# Side-chain edits in a minibinder for the SETD1B SET domain

The target is the SET domain of the human histone-lysine N-methyltransferase SETD1B.

Target sequence: KKLKFCKSHIHDWGLFAMEPIAADEMVIEYVGQNIRQVIADMREKRYEDEGIGSSYMFRVDHDTIIDATKCGNFARFINHSCNPNCYAKVITVESQKKIVIYSKQHINVNEEITYDYK

Starting binder sequence: SKERMMALINERIFMLQEANMAISEKEANRVVRSMTETYREELPKLSPEDRELMKDFGRIAMKAMTIASKKVRQEFQDVLNQ

Predicted starting complex, target first:
């Protein structure tokens, strides 16, 4: 789906729809590197030492984290909302877990994309 | 106008996200340098308020530049700091 950055009314900058999105459609995959917790902890400290300022980690389950900090896509910039218009779904492709963001409801053009982080 | 600048930069950020999946460092460098030139040309034409907004947007754009070389990323950062 076509998305763009605009100034968010929620937090900082966010992603906005450039076209209407019907309910339960795939919006974007949360792209990153699958890593385990101990590696994620090491990377967060390294990122802090490097002065990167932000880390983008998505917990898939107890053992698996997706690190989108350096190798990721727009999905890492999607803001949280307690009343979201999207949801994250875990899928498995070739034994690798992936996170895909789907619309929860119809989304209008220029509406901000959000999901509940927890 | 800032709207035209934002549209151009958004397009470039999208290309760089696709670059994380498909393109070379050389191609990414080319895209980032195009963004740098756009900022260099357009920032002085903006109001103080719009200039601040676009510099802040540049901070976000930097996060999409991971395939480009450190030198090329620094060139963009330098334009934001002017």
């Amino acid at each position: 789906k076509k998305l763009k950055f605009c100034k968010s009314h929620i937090h900082d900058w966010g992603l906005f729809a450039m076209e209407p999105i019907a309910a339960d459609e795939m919006v974007i995959e949360y792209v990153g590197q699958n890593i385990r917790q101990v590696i994620a902890d090491m990377r967060e400290k390294r990122y802090e030492d490097e002065g990167i300022g932000s880390s983008y980690m998505f917990r898939v389950d107890h053992d698996t984290i997706i690190d989108a900090t350096k190798c990721g896509n727009f999905a890492r910039f999607i803001n949280h909302s307690c009343n979201p218009n999207c949801y994250a779904k875990v899928i498995t492709v070739e034994s690798q877990k992936k996170i895909v963001i789907y619309s929860k409801q119809h989304i209008n053009v220029n509406e901000e994309i959000t999901y509940d982080y927890k | 106008s800032k709207e035209r600048m934002m549209a151009l930069i958004n397009e470039r950020i999208f290309m760089l996200q696709e670059a994380n999946m498909a393109i070379s460092e050389k191609e990414a460098n080319r895209v980032v340098r195009s963004m740098t030139e756009t900022y260099r040309e357009e920032l002085p034409k903006l109001s103080p308020e719009d200039r601040e907004l676009m510099k802040d947007f540049g901070r976000i754009a930097m996060k999409a530049m991971t395939i480009a070389s450190k030198k090329v990323r620094q060139e963009f950062q330098d334009v934001l700091n002017q």

All structures and binding outcomes described here are computed, and none has been measured.

## I13M

I13, in helix 1 of the binder, rests against target F5 and F74. The I13M variant is predicted to bind on par with the starting design, which remains the running best.

Methionine touches both rings, so a flexible hydrophobic chain seems an adequate substitute. Elsewhere, binder E18 and A19 gain backbone hydrogen bonds to target G72, while binder R59 loses its salt bridge to target D12.

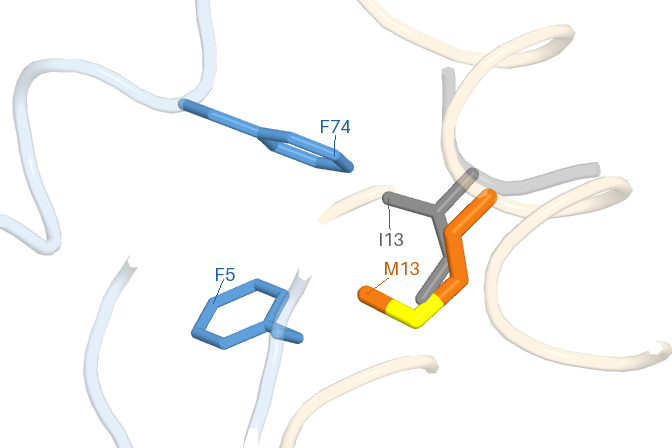
I13M beside target F5 and F74, with the old side chain in gray, the new one in orange and the target residues in blue. These views use one predicted model apiece and draw its polar contacts as dashes; the description keeps to bonds found in a majority of the models.

## I13R, Q17E and D56S

Binder I13 touches target F5 and F74, and binder Q17 touches target N73 and F74. In helix 3, binder D56 forms a salt bridge with target K7 and a hydrogen bond with target W13. The triple mutant is expected to bind less avidly than the running best and is set aside.

Its placement on the target is too uncertain to assign contacts. A charged arginine may suit the aromatic patch poorly, but no single edit can be blamed.

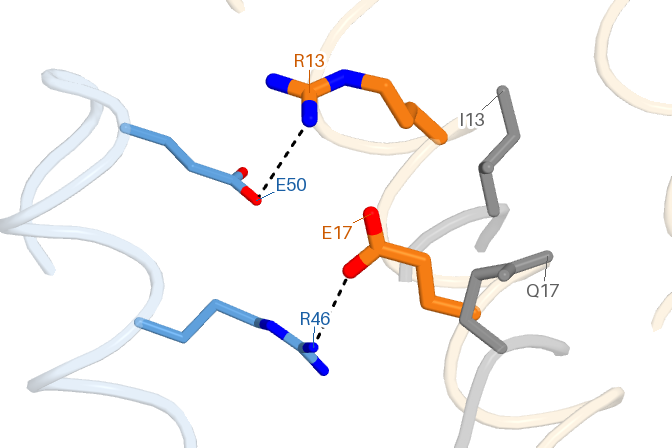
Q17E and I13R with target R46 and E50, the old binder superimposed on the new pose.

## I13F, L53E and D56S

Binder I13 again starts against target F5 and F74. Binder L53 and D56 both contact target W13, with D56 also near target K7 and the like-charged D12. With all three replaced, binding is expected to stay level with the running best, and the edits are not kept.

Binder F13 additionally reaches target F77, and binder E53 still lies against target W13. The serine gives up the salt bridge but hydrogen-bonds to target D12 and W13. Losing an attraction and a repulsion together may roughly balance out.

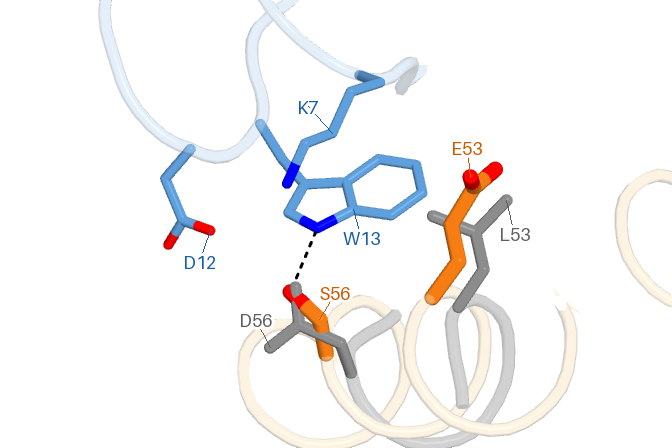
D56S and L53E with target K7, D12 and W13.

## T66L

T66, in a binder loop, leans on target K70. T66L is predicted to leave binding essentially unchanged, so the starting design stands.

Leucine keeps that contact, but the binder shifts. Its F14 moves from target F74 to target K1, K2 and L3, and its I13 leaves target F5. Contacts appear to be traded without net benefit.

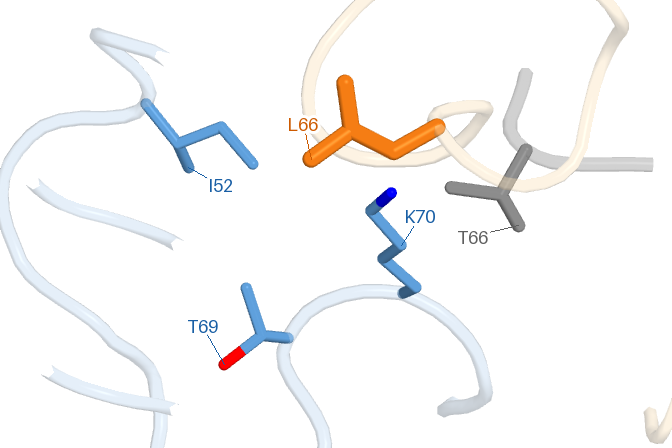
T66L with target I52, T69 and K70.

## L53E, I60F and I67V

In binder helix 3, L53 touches target W13, and I60 touches target F5 and W13. Binder I67, in a loop, has no lasting contact with the target. This variant is predicted to bind far more strongly than the running best, and all three edits are carried forward.

Binder F60 now meets target F77 as well as F5 and W13, while E53 keeps the old contact and V67 makes no steady one. Binder F14 also gains target L3 and F5, and binder K63 replaces R59 as the partner of target D12. A phenyl ring filling out the aromatic cluster is a plausible cause, although I60F is never tested alone.

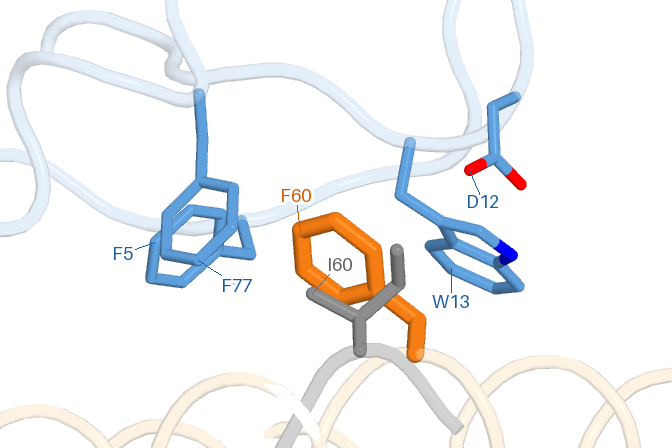
I60F with target F5, D12, W13 and F77.

## N10M

N10, in binder helix 1, lies against target K4 and F5 and hydrogen-bonds to the F5 backbone. As modelled, the N10M mutant should bind less avidly than the running best, so asparagine stays.

Methionine still touches target F5, but the hydrogen bond is gone, and binder F14 and F57 lose contact with that residue. The amide probably holds the helix in register in a way that a hydrophobic chain cannot.

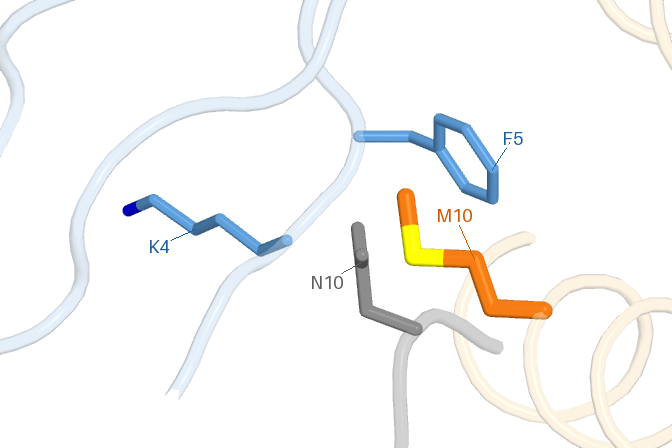
N10M with target K4 and F5.

## Q17E

In the running best, binder Q17 only grazes target G72, N73, F74 and R76. With Q17E, binding is expected to stay level, and the edit is not adopted.

Glutamate settles against target F74 and forms a salt bridge with target R76. The cost of stripping water from the carboxylate may cancel the attraction.

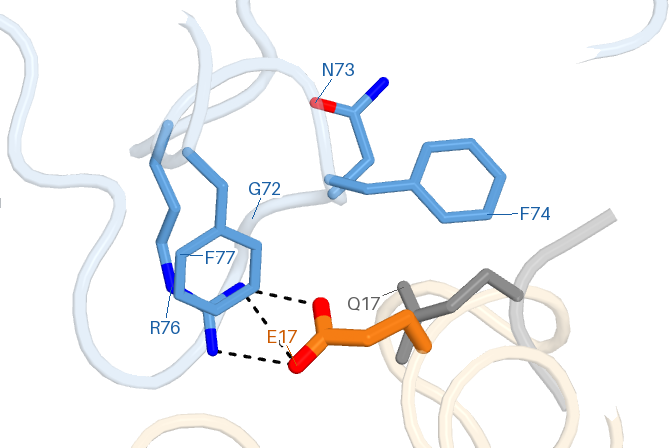
Q17E with target G72, N73, F74, R76 and F77.

## I13L

Binder I13 at this stage contacts target F5 but no longer F74. I13L is predicted to strengthen binding, and the mutant becomes the running best.

Leucine spans both rings. It has the same volume as isoleucine but branches farther from the backbone, so the gain probably comes from shape. Methionine and phenylalanine also reach both rings, but they are tried on the starting design and cannot be compared directly.

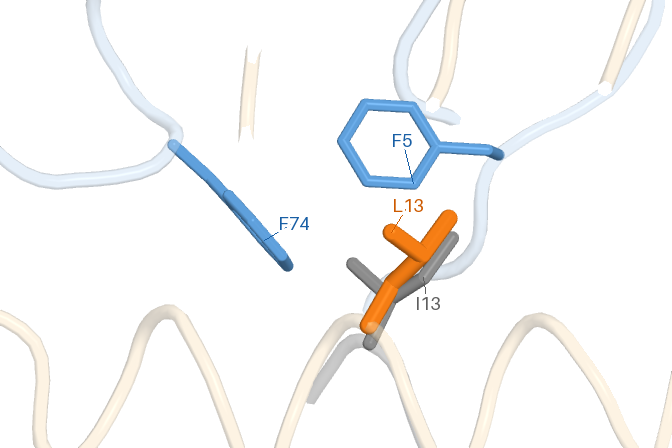
I13L with target F5 and F74.

## K63R

K63, in binder helix 3, forms a salt bridge with target D12, rests on target F77 and has a backbone hydrogen bond with target R76. The K63R variant is predicted to show stronger binding than the running best and takes its place.

Arginine preserves these interactions, and binder M21 gains contact with target V31 and N73. The flat guanidinium group may be better at meeting a carboxylate beside an aromatic ring, though the unchanged local contacts do not establish this.

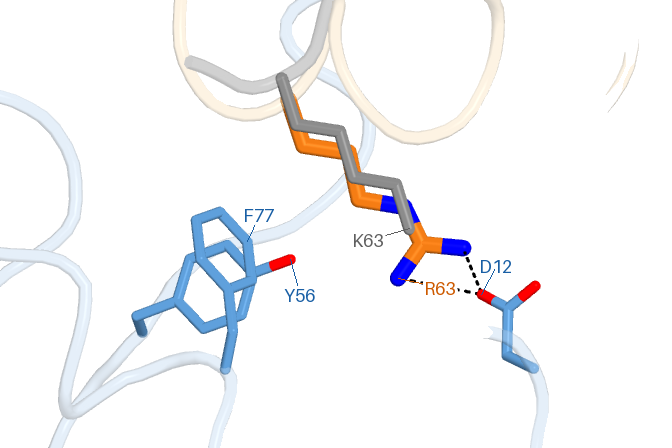
K63R with target D12, Y56 and F77.

## R63Y

Binder R63 engages target D12, R76 and F77. The R63Y mutant is predicted, with some doubt, to bind less avidly than the running best, and arginine is retained.

Tyrosine keeps the contacts with target R76 and F77 and adds target G53 and S54, but it cannot form the salt bridge. The extra packing may not repay the loss of the positive charge.

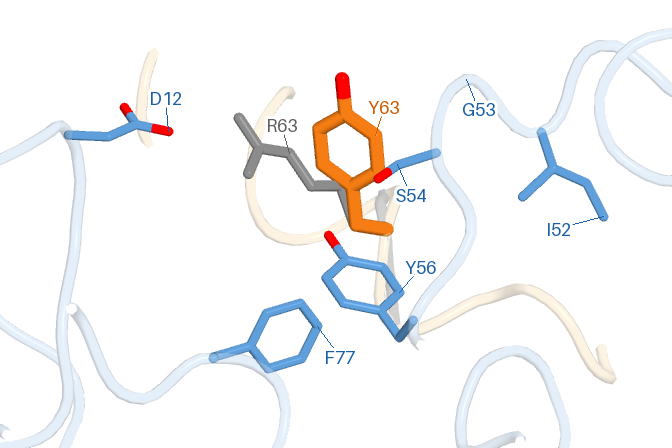
R63Y with target D12, G53, S54 and F77.

## F60W

Binder F60 sits among target F5, W13 and F77. Once it becomes tryptophan, binding is expected to decrease relative to the running best, so phenylalanine stays.

The indole keeps those partners and also touches target D12, while binder M21 loses target V31 and binder I23 loses target C71. The larger ring may overfill the site and disturb packing farther away.

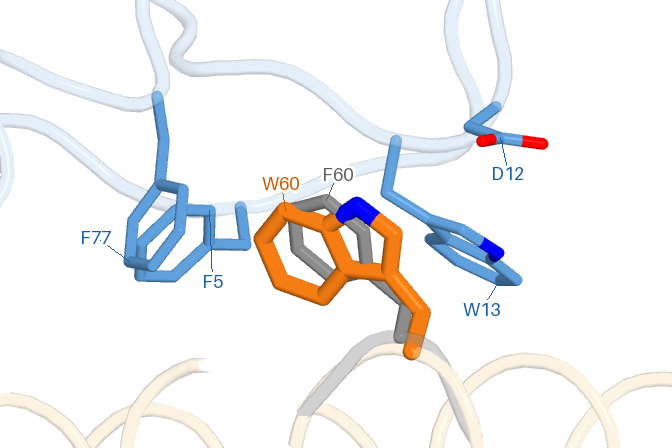
F60W with target F5, D12, W13 and F77.

## I23G

I23, in a binder loop, lies against target C71. I23G is predicted to strengthen binding and joins the running best.

Glycine hardly reaches target C71 and nothing new forms elsewhere, so the contacts do not explain the gain. Its backbone freedom might relieve strain in the loop.

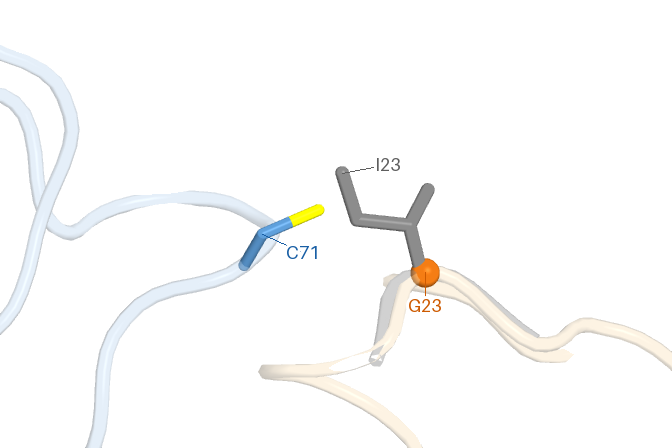
I23G with target C71.

## F14I

F14, in binder helix 1, covers target L3, K4, F5 and F74. The F14I variant is predicted to show far weaker binding than the running best and is dropped.

Isoleucine reaches only target F74. Binder M21 also loses target N73, and binder A64 loses target F74. The phenyl ring appears to bridge a strand and a helix of the target, a gap too wide for the shorter, branched chain.

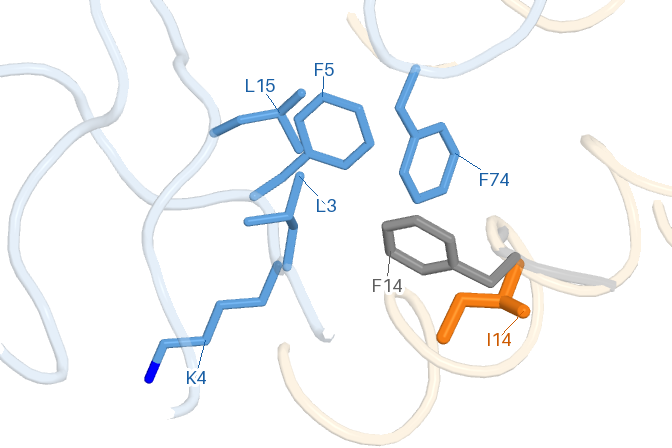
F14I with target L3, K4, F5, L15 and F74.

## Q17E in the presence of L13, G23 and R63

Binder Q17 now sits against target N73 and F74 and hydrogen-bonds to the F74 backbone. Here the Q17E mutant is expected to bind less avidly than the running best, and glutamine is kept.

Glutamate makes the same contacts, without the earlier salt bridge to target R76, and binder N10 loses target K4. A charge held at the interface without a partner could explain why a previously neutral edit now carries a cost.

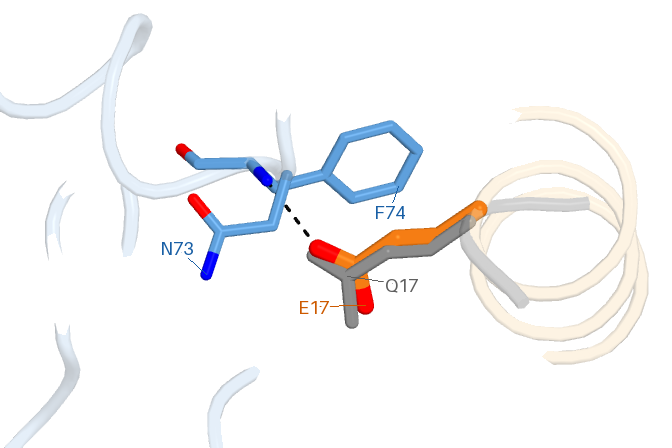
Q17E with target N73 and F74.

## The final design and what the target favors

The best design overall carries I13L, I23G, L53E, I60F, K63R and I67V. It is predicted to bind far more strongly than the starting design, with a confidently modelled interface.

Final binder sequence: SKERMMALINERLFMLQEANMAGSEKEANRVVRSMTETYREELPKLSPEDREEMKDFGRFAMRAMTVASKKVRQEFQDVLNQ

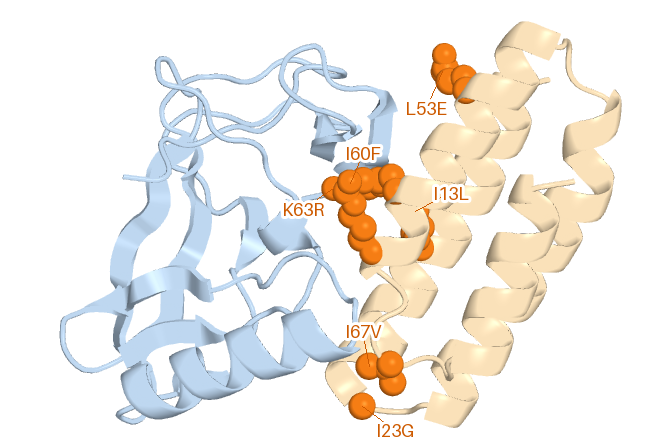
The whole final complex, with the target in pale blue, the binder in pale orange and the side chains that differ from the start as orange spheres.

The predictions favor a binder whose helices 1 and 3 cover target F5, W13, F74 and F77 with closely fitting hydrophobic side chains. On the binder, that means leucine at 13 and phenylalanine at 14 and 60, supported by M6, F57 and A64.

Around this core, they favor neutral amides at binder positions 10 and 17 to hydrogen-bond with the target backbone, and arginine at 63 to pair with target D12. Glycine is preferred to isoleucine at binder loop position 23, while position 66 accepts threonine or leucine.

The changes to avoid, by these predictions, are a shorter aliphatic chain at binder position 14, a larger ring at 60, loss of the hydrogen bond at 10, an unpaired negative charge at 17 and, probably, loss of the positive charge at 63.